User: What surface does the binder cover on this hemerythrin-like domain-containing protein from Pseudomonadota?
Target sequence: MAKFVWTDQLNVGIEVIDQQHRRIVEYINQLDDARSNSMSNDEIAWLLNDLVDYTISHFGFEESLQEEAKYPFLTSHKKVHELFTKRIAEFQKRTEQGEDVIKALNSLLVTWLFNHIKRDDTDYVDYVKAYLAQKQDFVERKRGLFARLFG
Starting minibinder, 70 residues: MSERERLLERLRERSAYLKKATPEEAKRVAAEAYALIAETDKLVPNSKKTEEEMYLIGSIRIDLYIASQQ

A model of the two together, with the target as the first chain:
């Protein structure tokens, strides 16, 4: 199976989010390499746990950002995240029980991440970009005032 | 008071501080704020964090990110 190759077309245009997506791709590729690298079941379980923990952190950050930006479909986006998290938890259990799930899990991760980026994440981008621009402008005004007064 | 409760109080305080911080103030506390998040991550996996813990961490990270873009 070919590795998940990052392309610039996967960038949603929010740098911190794009970096987090790239990190998840790195995890996916590490997991894909696990059999070639002769990783033990314990090492594979640790890698999968790290991937899941990072992904939950990424979802939390996205959801916080969407909440601050008043993205109107936040509840639906959270549902997408919850369904994926549940699905991966099933694979975590199977791995802990010693089952070799790598091929099935890799296919799921690649397909899900691509669809998540291209379909689900692009819907909120304009809201978050507007929010971030608004916050940047407010911060620059405070900074400019201090520079004029004390510069 | 438990270590988790102590960390939660620190998260609340850092979040409140950062909401009003200038970029320079945020940058000065960035290393300590990221260390607080790392301490919390060590103690509580993200799958076990409460909604409040996740929200406070997200809020801190957003405000630090915004400051870093200056």
């Amino acid at each position: 199976m070919a590795k998940f190759v990052w392309t610039d077309q996967l960038n949603v245009g929010i740098e911190v989010i794009d970096q987090q997506h790239r990190r998840i791709v790195e995890y996916i590729n590490q997991l894909d390499d696990a059999r070639s690298n002769s990783m033990s079941n314990d090492e594979i379980a640790w890698l999968l746990n790290d991937l899941v923990d990072y992904t939950i952190s990424h979802f939390g950050f996205e959801e916080s950002l969407q909440e601050e930006a008043k993205y109107p479909f936040l509840t639906s986006h959270k549902k997408v995240h919850e369904l994926f998290t549940k699905r991966i938890a099933e694979f975590q259990k199977r791995t802990e029980q010693g089952e070799d799930v790598i091929k099935a899990l890799n296919s799921l991760l690649v397909t899900w991440l691509f669809n998540h980026i291209k379909r689900d994440d692009t819907d909120y981008v304009d809201y978050v970009k507007a929010y971030l621009a608004q916050k940047q402008d407010f911060v620059e005004r405070k900074r400019g005032l201090f520079a004029r007064l004390f510069g | 008071m438990s270590e988790r409760e102590r960390l939660l109080e620190r998260l609340r305080e850092r979040s409140a501080y950062l909401k009003k911080a200038t970029p320079e103030e945020a940058k000065r506390v960035a290393a300590e704020a990221y260390a607080l998040i790392a301490e919390t991550d060590k103690l509580v996996p993200n799958s076990k964090k409460t909604e409040e813990e996740m929200y406070l961490i997200g809020s801190i990270r957003i405000d630090l990110y915004i400051a870093s873009q200056q």

Model: It covers a mostly helical surface. One target helix presents D53, I56, S57, F61, S64, L65 and E68, with V16 nearby, and a stretch toward the C-terminus adds L132, K135, V139 and R143. The binder meets this mix of nonpolar and charged side chains mainly with its third helix and the loop before it, where N46 hydrogen-bonds to the target's D53. All the structures and binding effects here are computed, and none is measured.

User: What does S47T do in the binder's loop?

Model: It is expected to reduce affinity. Serine only grazes the target's D53 and I56. Threonine rests against I56, but the binder's N46 loses its packing with the target's S57. The added methyl group may nudge the loop, costing more than it gains. The starting design remains the running best.

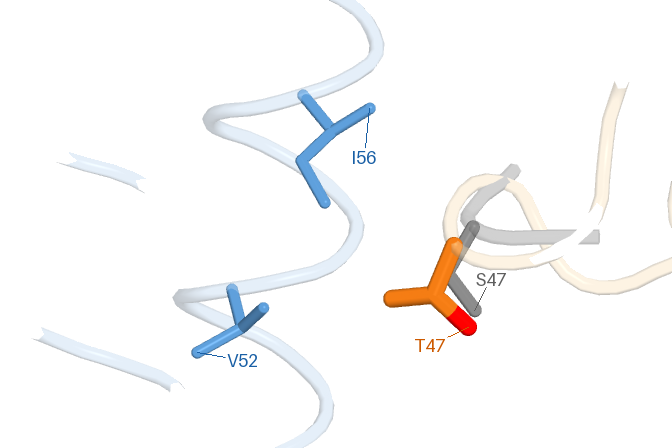
S47T is shown near the target's V52 and I56, with the old side chain gray, the new one orange and target residues blue. Only one of the repeated predictions is pictured each time, with dashes for its possible hydrogen bonds; the text counts only contacts that most of the models share.

User: How about Q69N, at the end of the third helix?

Model: The calculation disfavors it, so it is dropped. Glutamine lightly brushes the target's E15 and Q136, while the shorter asparagine brushes only Q136. Such faint contacts explain little, though asparagine's poorer fit to helices could contribute.

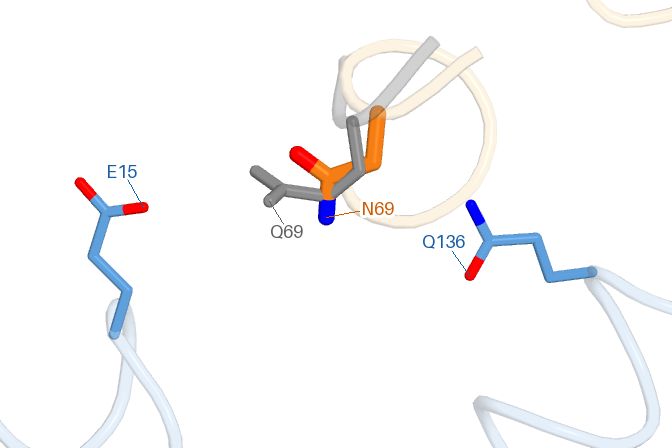
Q69N is shown with the target's E15 and Q136.

User: And I62M, in the middle of that helix?

Model: This edit is expected to reduce affinity sharply and is not kept. Isoleucine nestles against the target's F61, S64 and L65, whereas the methionine design has no reliably predicted binding position. Both side chains are nonpolar, so the likely issue is shape: methionine is longer and more flexible, and may not fit the space.

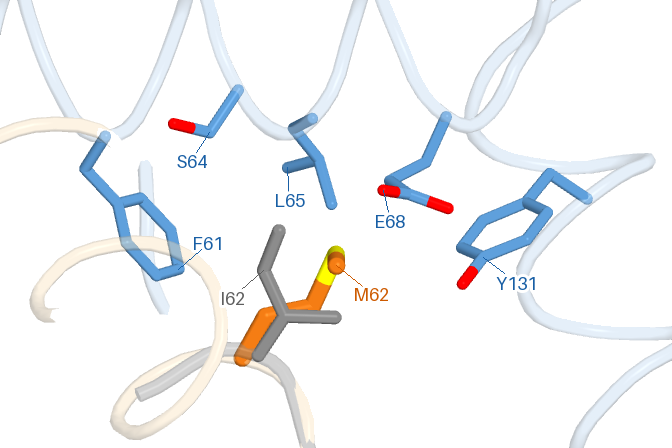
I62M, laid onto the earlier design's pose, is shown with the target's F61, S64, L65, E68 and Y131.

User: What happens with M54R?

Model: It is disfavored by the calculation, and methionine stays. The binder's M54 lies against the target's I56, a pairing of nonpolar side chains. Arginine only skims I56 and S64. It seems to give up that packing without finding a partner for its charge.

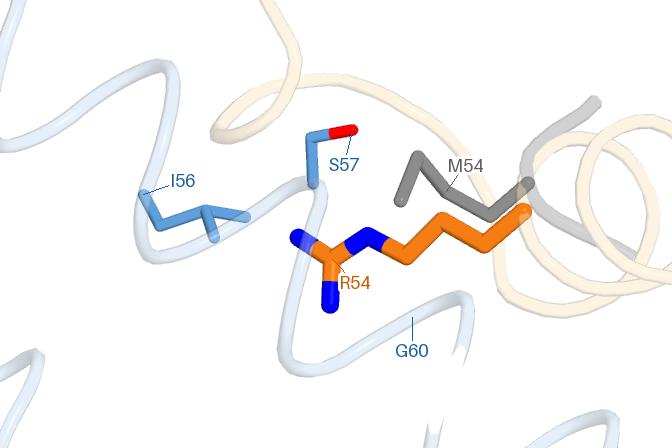
M54R is shown with the target's I56, S57 and G60.

User: What about Y65S in the third helix?

Model: A large drop in affinity is expected, so the running best is unchanged. The tyrosine ring leans on the target's V16, and with serine the complex cannot be modelled with confidence. Serine keeps a hydroxyl but has no ring, which probably leaves that nonpolar surface uncovered.

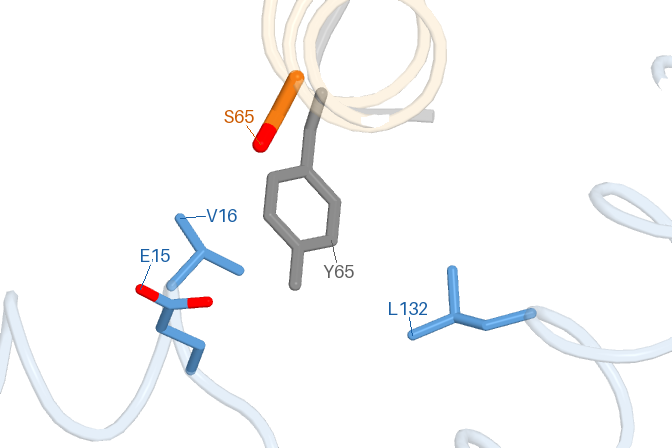
Y65S, laid onto the earlier design's pose, is shown with the target's E15, V16 and L132.

User: How does Q70Y fare at the binder's C-terminus?

Model: Predicted affinity is about the same, and the edit is not adopted. Glutamine touches the target's V139 and hydrogen-bonds to R143. Tyrosine instead bonds to the backbone of Q136 and lies along V139, E140 and R143. The broader contact may simply offset the lost bond to R143.

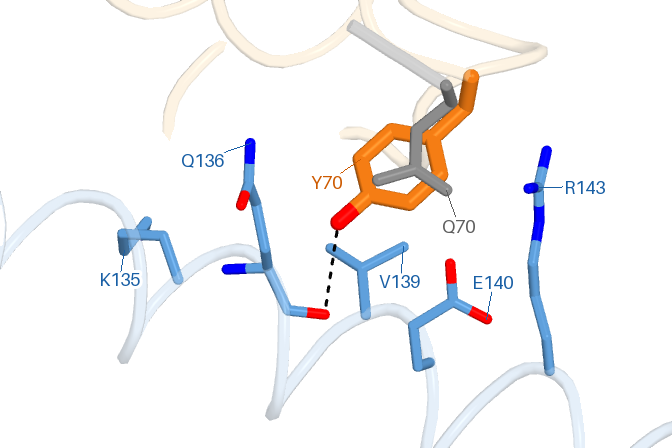
Q70Y is shown with the target's K135, Q136, V139, E140 and R143.

User: What does R61H do in the third helix?

Model: The calculation strongly disfavors it, and it is set aside. The binder's R61 hydrogen-bonds to the target's S57 while lying against the target's F61. With histidine, no dependable pose emerges. Being shorter and mostly uncharged, histidine may be unable to span the ring and still reach the serine.

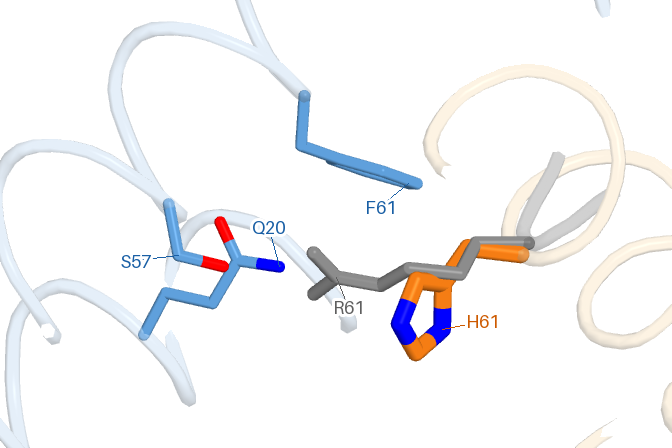
R61H, laid onto the earlier design's pose, is shown with the target's Q20, S57 and F61.

User: And Y65H?

Model: It is expected to reduce affinity greatly, so tyrosine stays. The original contact with the target's V16 gives way to an uncertain placement of the whole binder. Histidine is aromatic but smaller and more polar, which suggests that not just any ring will serve here.

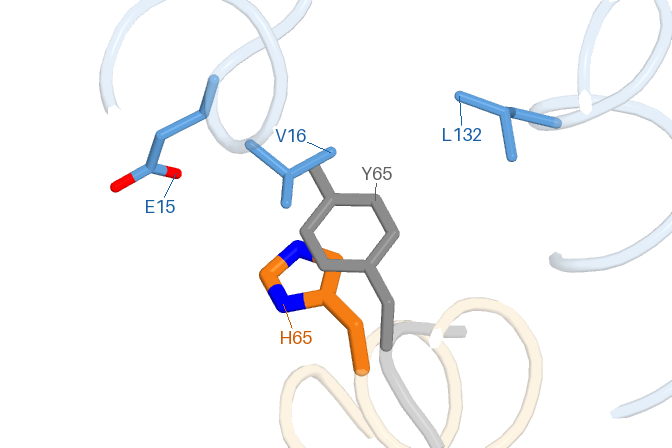
Y65H, laid onto the earlier design's pose, is shown with the target's E15, V16 and L132.

User: What comes of S47P?

Model: It is heavily disfavored by the calculation and is not kept. Serine's contact with the target's D53 and I56 is slight, yet the proline design cannot be placed with confidence. Proline restricts the backbone and lacks an amide hydrogen, so it may distort the loop that holds N46 against D53. As with threonine, loop shape seems to matter more than direct contact.

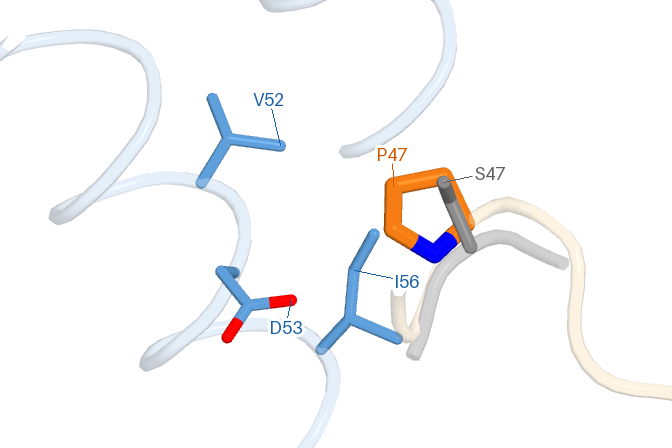
S47P is shown with the target's V52, D53 and I56.

User: How does I62V compare?

Model: It is expected to enhance affinity, and this design becomes the running best. Valine keeps isoleucine's contacts with the target's F61, S64 and L65 and adds E68. Elsewhere, the binder's Y65 gains packing with the target's F61, and Q70 gains a backbone hydrogen bond to R143.

There are costs too. The binder's N46 loses its packing with S57, Y55 loses a hydrogen bond to E68, and D63 comes close to the like-charged E68. Taken with the methionine result, this suggests a tight site where a smaller branched side chain lets the helix settle better.

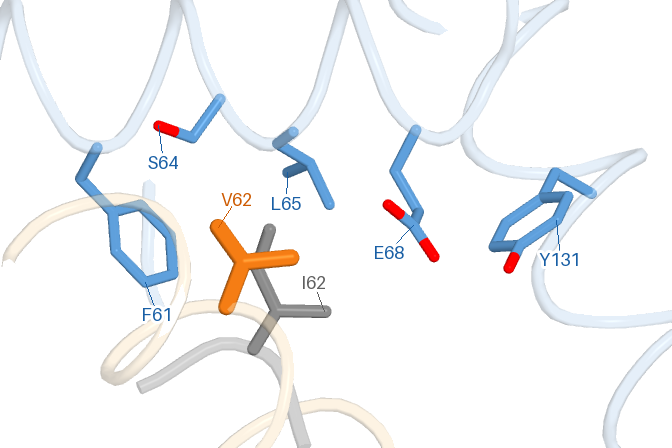
I62V is shown with the target's F61, S64, L65, E68 and Y131.

User: What does R61M do to that design?

Model: Affinity is expected to fall steeply, so only I62V carries forward. Arginine engages the target's S57 and F61, while methionine leaves the binding mode unresolved. Methionine could in principle cover the ring, but it has neither a charge nor a donor for the serine, so the polar tip appears to matter.

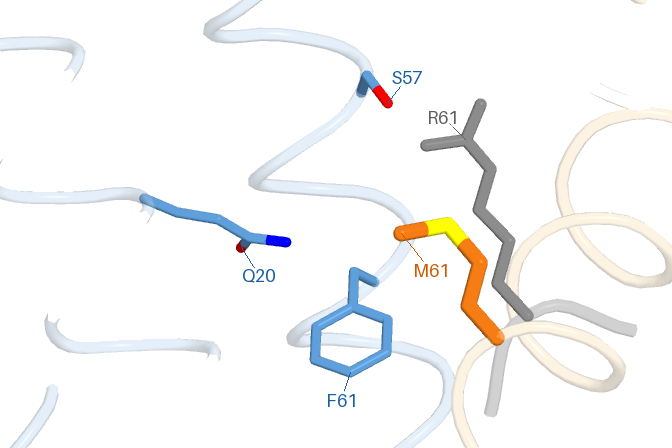
R61M is shown with the target's Q20, S57 and F61.

User: What about Y55H, early in the third helix?

Model: The calculation favors it, and it joins I62V in the running best. After the valine edit, Y55 makes only glancing contact with the target's S64 and E67. Histidine sits against E67 and hydrogen-bonds to it. The shorter ring probably puts a donor at a suitable distance from the carboxylate, turning a loose contact into a specific one.

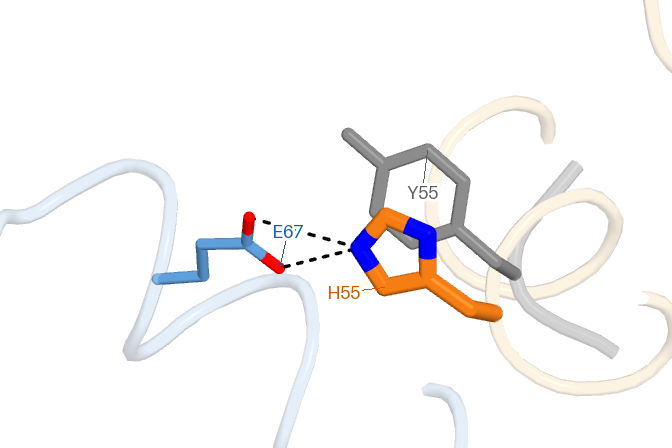
Y55H is shown with the target's E67.

User: And R61K?

Model: This edit is expected to enhance affinity and is carried forward with I62V and Y55H. In the preceding design, arginine hydrogen-bonds to both the side chain and backbone of the target's S57 and lies against F61. Lysine loses the backbone bond but keeps the rest, so the contacts alone do not explain the gain. Unlike histidine and methionine, both residues offer a long chain ending in a charged donor, and lysine's smaller tip may fit more easily.

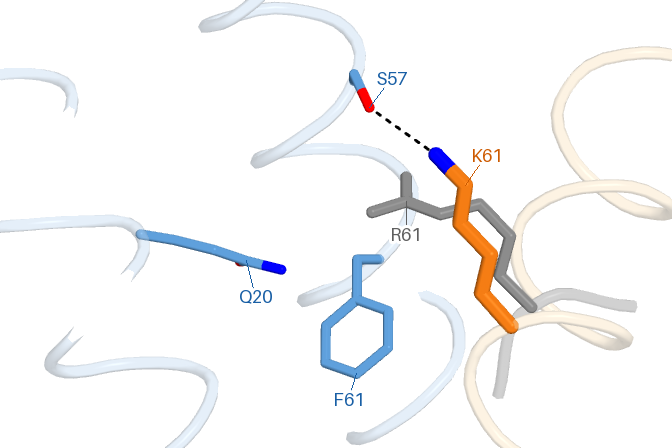
R61K is shown with the target's Q20, S57 and F61.

User: How does Y65L fare?

Model: It is strongly disfavored by the calculation, and the running best holds. Tyrosine now contacts both V16 and F61 on the target, but leucine keeps only V16. Together with serine and histidine, this suggests that the position needs a large aromatic ring able to bridge the two.

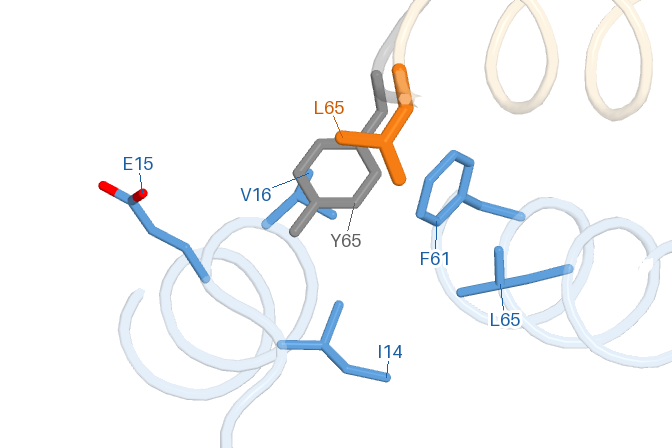
Y65L is shown with the target's I14, E15, V16, F61 and L65.

User: What does E24L do in the second helix?

Model: Affinity is expected to stay about level, and the edit is not taken up. E24 forms a salt bridge with the target's R143 in the starting design, but hardly reaches it in the running best. Leucine makes no lasting contact with the target, so there is apparently little to lose.

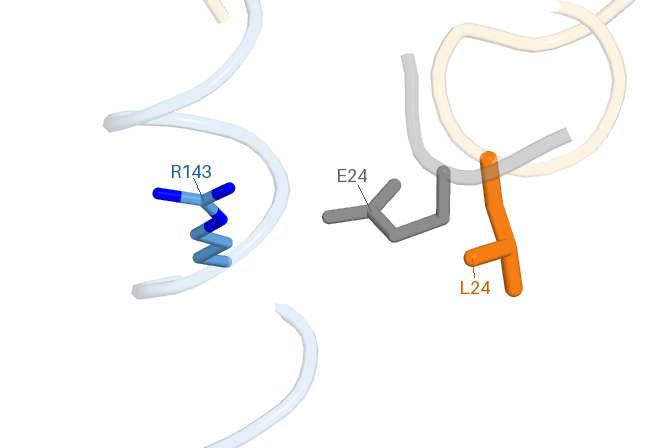
E24L is shown with the target's R143.

User: And E24N?

Model: The calculation is essentially indifferent, so glutamate stays. Asparagine gives up the faint touch on the target's R143 and finds no stable partner. The binder's I66 gains contact with the target's Y131, without a clear benefit. With nonpolar and polar replacements both tolerated, position 24 looks peripheral.

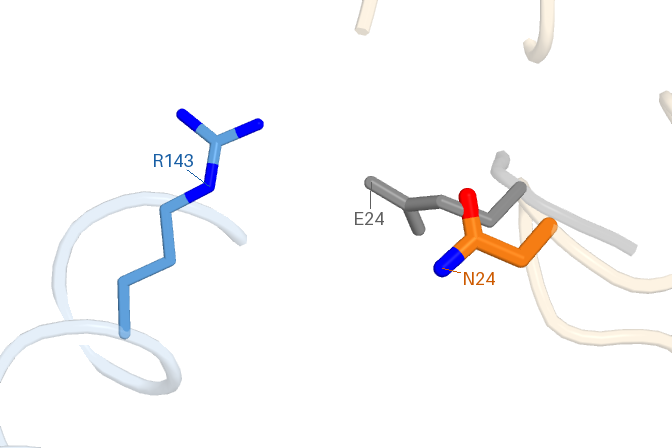
E24N is shown with the target's R143.

User: Which design is best overall?

Model: The one combining Y55H, R61K and I62V. It is strongly favored over the start by the calculation, and its interface is predicted with confidence.
Final sequence: MSERERLLERLRERSAYLKKATPEEAKRVAAEAYALIAETDKLVPNSKKTEEEMHLIGSIKVDLYIASQQ

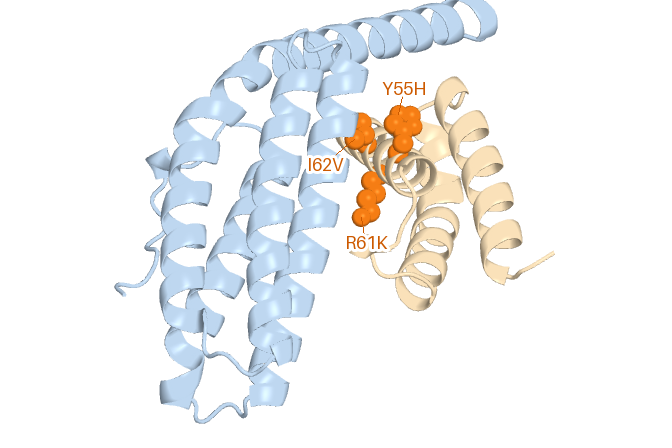
The whole final complex is shown with the target pale blue, the binder pale orange and the side chains that differ from the start as orange spheres.

User: What does this target want from a binder?

Model: The predictions favor a third helix fitted closely around the target's F61. That takes a small, branched nonpolar residue at binder position 62, a large aromatic at 65 to bridge V16 and F61, and a long, positively charged donor at 61 for S57, with lysine preferred. Around this core, they favor histidine at 55 for the target's E67 and nonpolar methionine at 54 for I56.

In the final model, the binder's N46 also grips D53, K19 forms a salt bridge with E68, S59 makes a backbone hydrogen bond with S64, and I66 rests against E68 and K135. The binder's D63 remains near E68, a possible repulsion that no edit tests.

The predictions argue against methionine at 62, histidine or methionine at 61, and serine, histidine or leucine at 65. They also disfavor arginine at 54, asparagine at 69, and threonine or especially proline at 47. Positions 24 and 70 tolerate the replacements tried, with no clear predicted gain.